Interviewer: What is the target, and where does the binder sit?

Designer: It is a MarR-family DNA-binding transcriptional regulator from Micrococcales. The site is mainly helical and rich in arginine. All structures and binding effects here are computed, not measured.

Interviewer: The target sequence is: MIPHGTTAREEQRSQAGEELSPSELAAWRGMLRLTHRLRRDLGEQLSTHHDLSMADYDVLVALAAAPDRSMRMSELADIVLQPRSSLSRIVGSLERRRLVQRSRVESDARGSSAALTAEGYRLFAQAHRTHIAGVRHRFLEHLSTDQLEDLATAWKCVDPDVEHG

The starting binder, a 75-residue minibinder, is: PPGLFRLMEEALSLLLKFKEQLLDDDDDDDGEEGDAAFRAKEELATDLMDEFLDSETPEEFEAFKRKIRRLAAAQ

Modelled complex:
């Protein structure tokens, strides 16, 4: 006869599966809070010093890292994690400021590319220094080397592709 | 009644749906005034996320959900 061990253990397992432990909740909420607040504060800093939103800066960074400082709009949307409509608005605003220039792709009538202008790259370089200082001040300098290594390891466990960003 | 984590997730889901609708570019013009209006919507979305993250009790999450519903109805 097979034992009937389906009572208290299954109820305990079910209850634990419905709730997060205090450390699990702290990690989850901490990630949400820190990600949002860092981007808000860093964006305010970019706005004050360079008249750039965080989203503007993300576009400039992506283009600055690309070959010929140019990228297809579809690729850019994937990299900056913006909906296509929001990206089009952002790039249009940067284009009106002469920081970015769009062009049609001759081999693909439906595709377009965005490229940094010389002034766009110059502003990016200044904003990049401001951004790095902000990231260090608000985040990195509060952690020991060991904590930074543990955090990097944790990101690899959760998202194996995290290194290629 | 729902547990705290479920209430948190319901409030977050409602906020994210509102944010997506708020930032839909179909309603904005392409000029500088349209750019300013879009930035104001981005600021509102940012402020709402901060309010959500400051919420801790079931009552606060329910009040937050009501606020989002009012804002969505005003759109």
């Amino acid at each position: 006869m097979i034992p009937h061990g389906t009572t208290a253990r299954e109820e305990q397992r079910s209850q634990a599966g419905e709730e997060l432990s205090p450390s699990e909740l702290a990690a989850w909420r901490g990630m949400l809070r820190l990600t949002h607040r860092l981007r808000r504060d860093l964006g305010e800093q970019l706005s004050t010093h360079h008249d750039l939103s965080m989203a503007d800066y993300d576009v400039l960074v992506a283009l600055a890292a690309a070959p010929d400082r140019s990228m297809r709009m579809s690729e850019l949307a994937d990299i900056v994690l913006q909906p296509r409509s929001s990206l089009s608005r952002i790039v249009g605003s940067l284009e009106r400021r002469r920081l970015v220039q769009r062009s049609r792709v001759e081999s693909d009538a439906r595709g377009s590319s965005a490229a940094l202008t010389a002034e766009g790259y110059r502003l990016f370089a200044q904003a990049h220094r401001t951004h790095i200082a902000g990231v260090r001040h608000r985040f990195l300098e509060h952690l020991s080397t060991d904590q930074l290594e543990d955090l990097a390891t944790a990101w690899k466990c959760v998202d194996p592709d995290v290194e290629h960003g | 009644p729902p547990g705290l984590f479920r209430l948190m997730e319901e409030a977050l889901s409602l906020l994210l749906k509102f944010k997506e609708q708020l930032l839909d570019d179909d309603d904005d013009d392409d000029g500088e005034e349209g750019d300013a209006a879009f930035r104001a919507k981005e600021e509102l979305a940012t402020d709402l996320m901060d309010e959500f993250l400051d919420s801790e009790t079931p009552e606060e999450f329910e009040a937050f959900k009501r606020k989002i519903r009012r804002l969505a109805a005003a759109q």

The first candidate puts lysine in place of the binder's Asp25, a loop residue salt-bridged to the target's Arg89. How would engagement change?

Designer: Predicted engagement is about unchanged. Lysine finds no steady partner, while the binder's Asp24 gains a backbone hydrogen bond to the target's Ser85. The bridge appears dispensable, so the starting design remains the parent, our best so far.

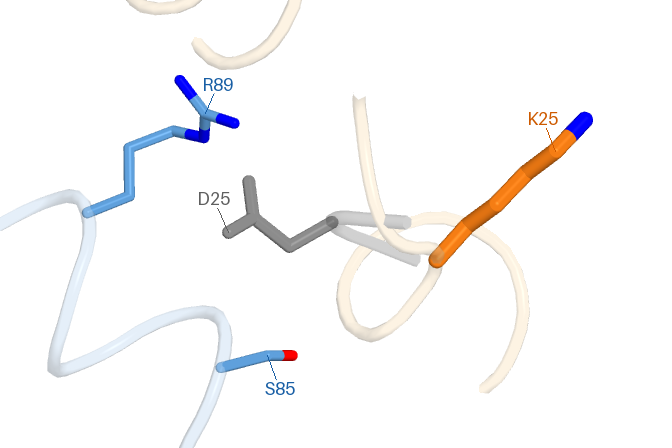
Lysine in place of Asp25 near the target's Ser85 and Arg89, with the old side chain gray, the new one orange and target residues blue. Here and below, any dashes link polar atoms that lie close in one sampled model; some don't hold up in repeat predictions, and the text doesn't count them.

Interviewer: Take leucine in place of Phe52, which grazes the target's Arg29 from the binder's second helix. Stronger or weaker?

Designer: Neither, as predicted. Leucine makes no lasting contact, and the binder's Asp25 loses its bridge. The ring probably contributes little.

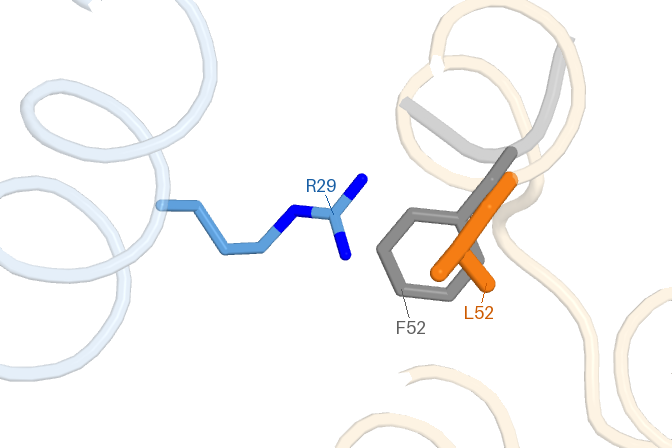
Leucine in place of Phe52, with the target's Arg29.

Interviewer: The binder's loop residue Asp30 has a salt bridge to the target's Arg89 and a backbone hydrogen bond to Arg96. Is threonine in its place less sticky?

Designer: It is modelled as about equally sticky. Only the backbone bond survives, but other acidic residues nearby may cover for the missing charge.

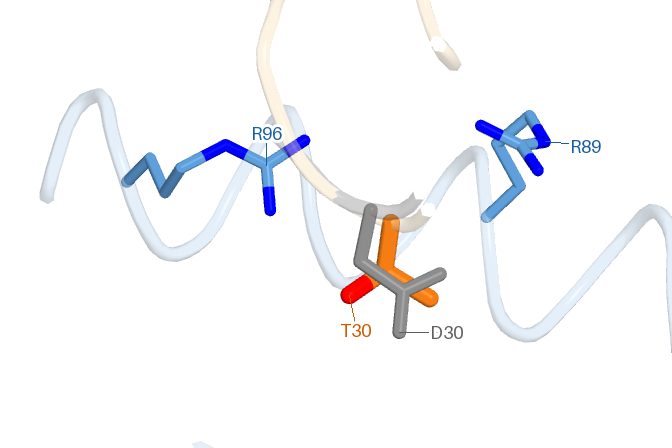
Threonine in place of Asp30, with the target's Arg89 and Arg96.

Interviewer: Would glutamate in place of Asp29, which has a backbone hydrogen bond to the target's Arg89, improve on the parent?

Designer: The prediction is roughly equal. That bond persists, as does the charge, though the binder's Asp30 loses its bond to the target's Arg96.

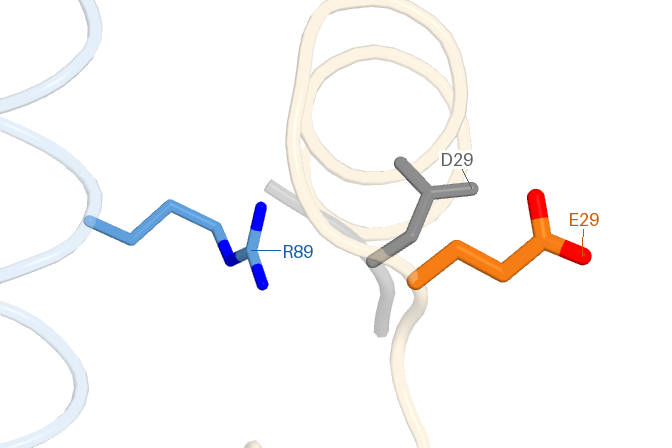
Glutamate in place of Asp29, with the target's Arg89.

Interviewer: Leu53, in the binder's second helix, rests against the target's Leu32, Arg33 and His36, with backbone hydrogen bonds to Arg29 and Arg33. What would arginine in its place do?

Designer: It weakens predicted engagement greatly, and the parent stays. No reliable bound arrangement emerges. Plausibly, a positive charge is unwelcome in a greasy spot flanked by arginines.

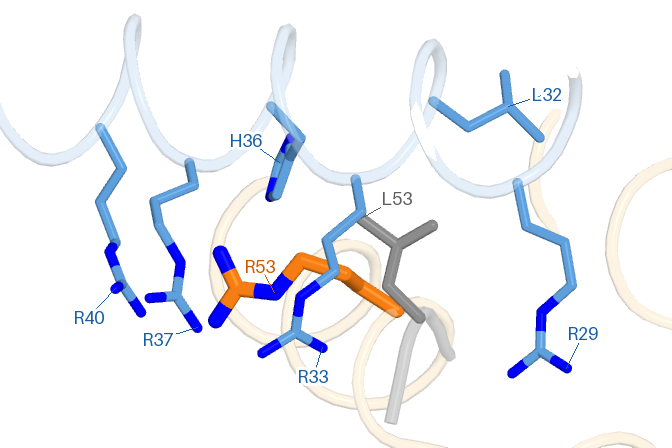
Arginine in place of Leu53, with target residues including Arg29, Leu32, Arg33 and His36.

Interviewer: With tyrosine in place of Asp25, the partner of the target's Arg89, is the binder stronger or weaker?

Designer: It is expected to bind equivalently. Tyrosine trades the bridge for a backbone hydrogen bond to the target's Ser85, and the binder's Asp24 settles against the target's Pro83. This position seems tolerant.

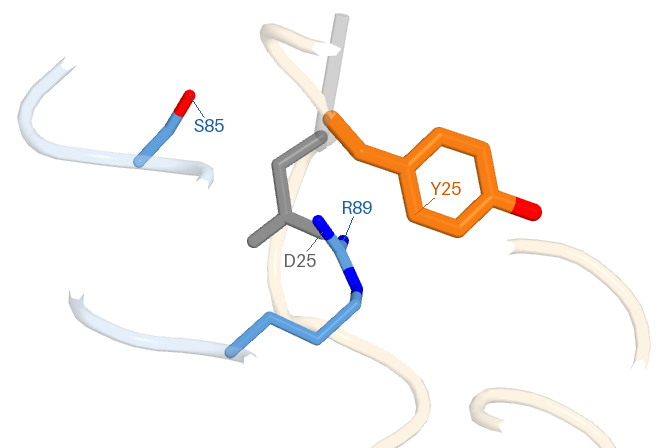
Tyrosine in place of Asp25, with the target's Ser85 and Arg89.

Interviewer: Phe38, in the second helix, leans on the target's Ser86 and Arg89. Does tyrosine in its place reduce stickiness?

Designer: No, computed stickiness is similar. The Ser86 contact goes, but either ring can lie against Arg89.

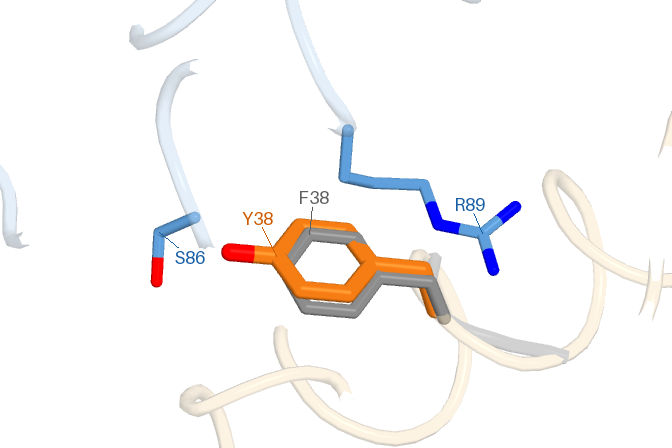
Tyrosine in place of Phe38, with the target's Ser86 and Arg89.

Interviewer: Is tyrosine in place of Phe61, which just brushes the target's Arg29 from the third helix, an improvement?

Designer: No, it is predicted to be about level. Tyrosine hydrogen-bonds to Arg29, but the binder's Asp25 and Asp35 lose their bridges to the target's Arg89, and Asp30 its bond to Arg96. Gain and losses may cancel.

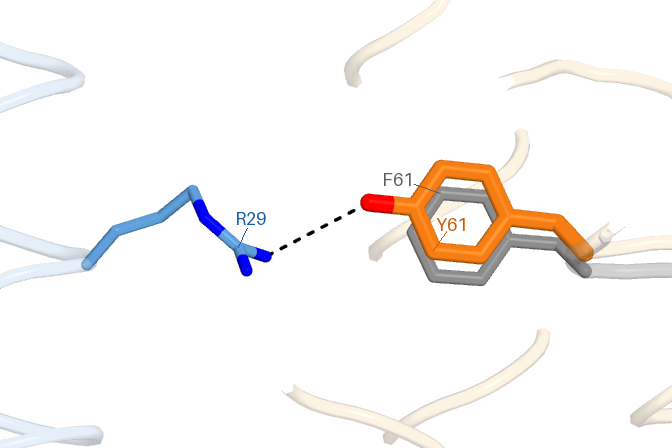
Tyrosine in place of Phe61, with the target's Arg29.

Interviewer: How would phenylalanine in place of Leu53, against the target's Leu32, Arg33 and His36, affect engagement?

Designer: It strengthens predicted engagement, and this candidate becomes the parent. Position 53 keeps the same partners, while the binder's Thr46 and Asp54 lose contacts with the target's His36 and Arg37, respectively. The contacts alone don't explain the gain; perhaps the ring fills the space better.

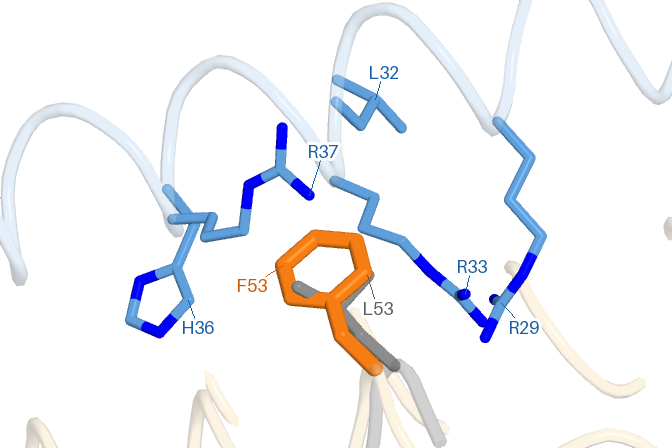
Phenylalanine in place of Leu53, with target residues including Leu32, Arg33 and His36.

Interviewer: In this parent, Asp25 hardly reaches the target's Arg89. Is glutamine in its place stronger or weaker?

Designer: Neither, by prediction. Glutamine only skims the target's Ser85. The binder's Asp24 gains contacts with the target's Pro83 and Ser85, and Phe38 with Ile90, while the binder's Gly34 loses a backbone bond to Arg89. The loop seems to adjust without net benefit.

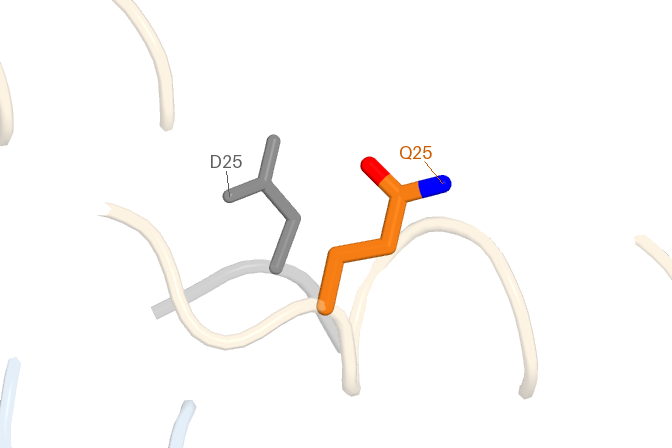
Glutamine in place of Asp25, with no target residue near enough to draw.

Interviewer: Phe38 still meets the target's Ser86 and Arg89. Is tyrosine in its place less sticky in this parent?

Designer: It is modelled as just about as sticky. It stays against Arg89 and hydrogen-bonds to Ser86, perhaps merely replacing a bond to water.

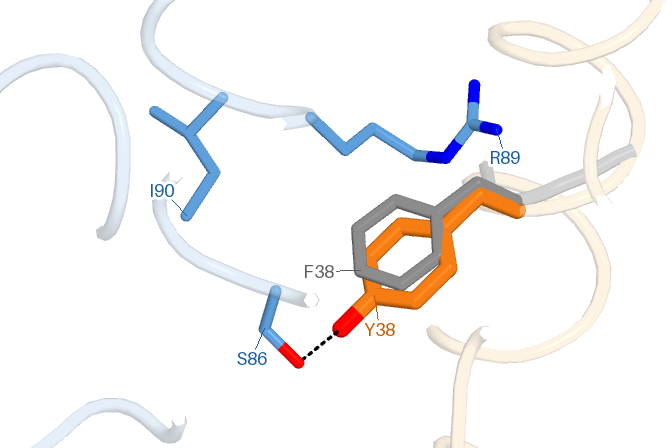
Tyrosine in place of Phe38, with the target's Ser86, Arg89 and Ile90.

Interviewer: Leu12, in the first helix, scarcely touches the target's Leu32. Would arginine in its place be an improvement?

Designer: Yes, a predicted improvement, and it is carried forward. Arginine packs against Leu32, and the binder's Phe52 gains a backbone hydrogen bond to the target's Arg29. Its long hydrocarbon stem probably supplies reach that leucine lacks.

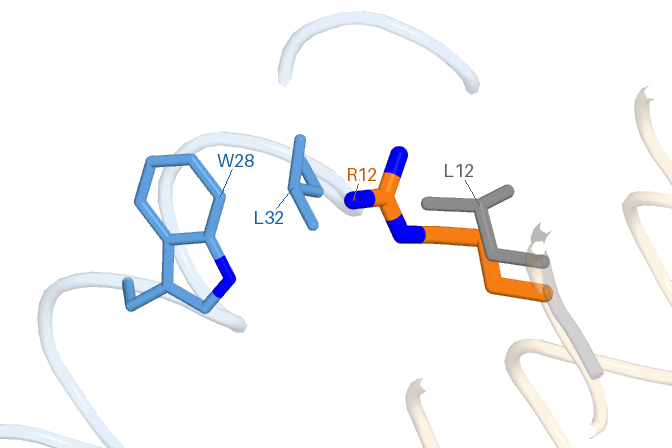
Arginine in place of Leu12, with the target's Trp28 and Leu32.

Interviewer: What would tryptophan in place of Phe53, on the target's Leu32, Arg33 and His36, do to engagement?

Designer: It weakens predicted engagement sharply, so phenylalanine stays. Tryptophan keeps those contacts and also presses on the target's Arg29, but the binder's Phe52 loses its bond there. The double ring may be too bulky.

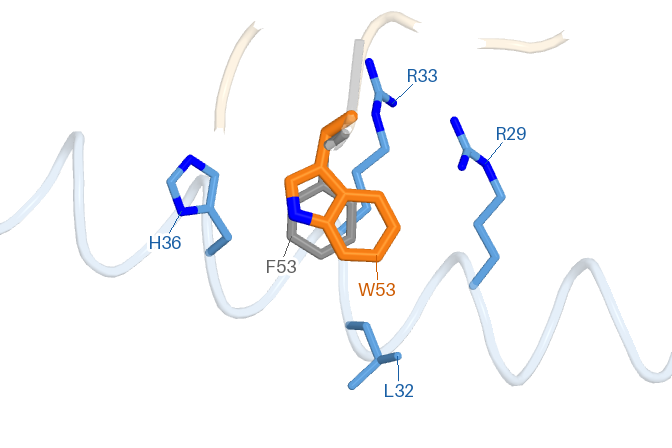
Tryptophan in place of Phe53, with the target's Arg29, Leu32, Arg33 and His36.

Interviewer: And leucine in place of Phe53, on that same patch: stronger or weaker?

Designer: A weaker binder, as computed, so it is dropped. Leucine has the same partners and the binder's Thr46 regains the target's His36, but Phe52 again loses its bond. The single ring seems the best fit among those tried.

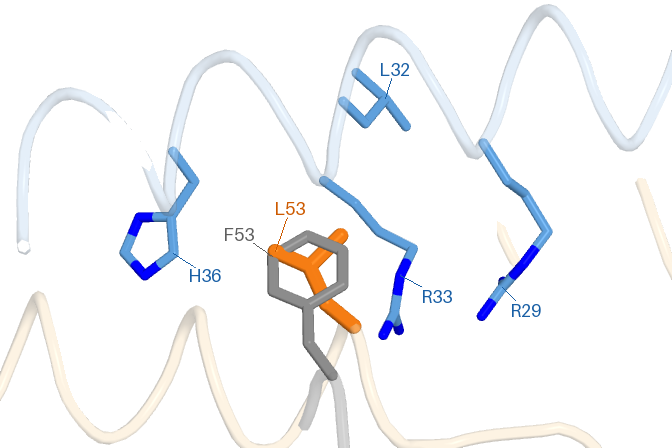
Leucine in place of Phe53, with the target's Arg29, Leu32, Arg33 and His36.

Interviewer: Asp27, in the binder's loop, makes only glancing contact with the target's Arg89. Does tyrosine in its place reduce stickiness?

Designer: No, it is predicted to be stickier, and becomes the parent. Tyrosine lies against the target's Ser88 and Arg89. The binder's Asp25 gains a backbone bond to Ser85 and a bridge to Arg89, and its Asp29 bridges to Arg96. The ring may steady the loop, positioning those acids.

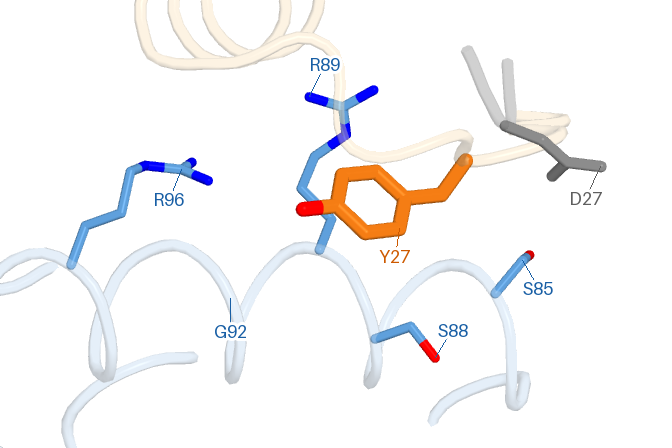
Tyrosine in place of Asp27, with target residues including Ser88, Arg89 and Arg96.

Interviewer: Asp35, in the second helix, forms salt bridges with the target's Arg89 and Arg96. Is tryptophan in its place an improvement?

Designer: No, a large predicted step backward, and it is dropped. Tryptophan touches the target's Arg89 and Ser93, but both bridges go. So do those from the binder's Asp25 and Asp29, along with Tyr27's contact with the target's Ser88. Lost charge and added bulk could both be responsible.

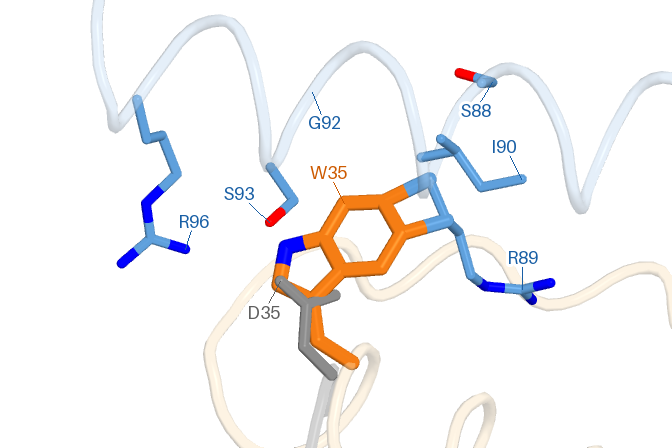
Tryptophan in place of Asp35, with target residues including Arg89, Ser93 and Arg96.

Interviewer: Phe38 now rests only on the target's Arg89. How would tyrosine in its place change engagement?

Designer: Predicted engagement is essentially unchanged, and the parent stays. The contact is the same, so the hydroxyl seems to add little.

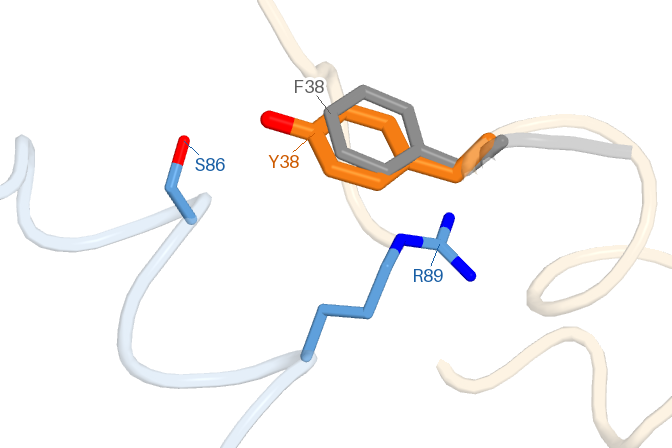
Tyrosine in place of Phe38, with the target's Ser86 and Arg89.

Interviewer: Which design is best overall?

Designer: The one with phenylalanine in place of Leu53, arginine in place of Leu12 and tyrosine in place of Asp27. It is predicted to bind far better than the start, with a confidently modelled interface.

Its sequence is: PPGLFRLMEEARSLLLKFKEQLLDDDYDDDGEEGDAAFRAKEELATDLMDEFFDSETPEEFEAFKRKIRRLAAAQ

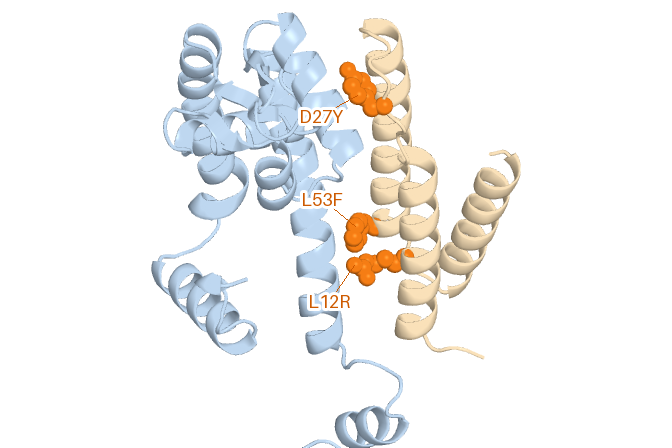
The final complex, with the target pale blue, the binder pale orange and the side chains that differ from the start as orange spheres.

Interviewer: What does this target want from a binder?

Designer: On the target's Leu32, Arg33 and His36, the predictions favor phenylalanine at binder position 53, with arginine at 12 also reaching Leu32. Around the target's Arg89 and Arg96, they favor tyrosine at 27 and aspartate at 35, while either phenylalanine or tyrosine serves at 38. The binder's Phe5, Met8, Met49 and Asp50 also contact the target, but their preferences are untested. Positions 25, 29 and 30 tolerate the replacements tried, and an extra hydrogen bond alone promises little. The predictions argue most strongly against arginine or tryptophan at 53, and tryptophan at 35.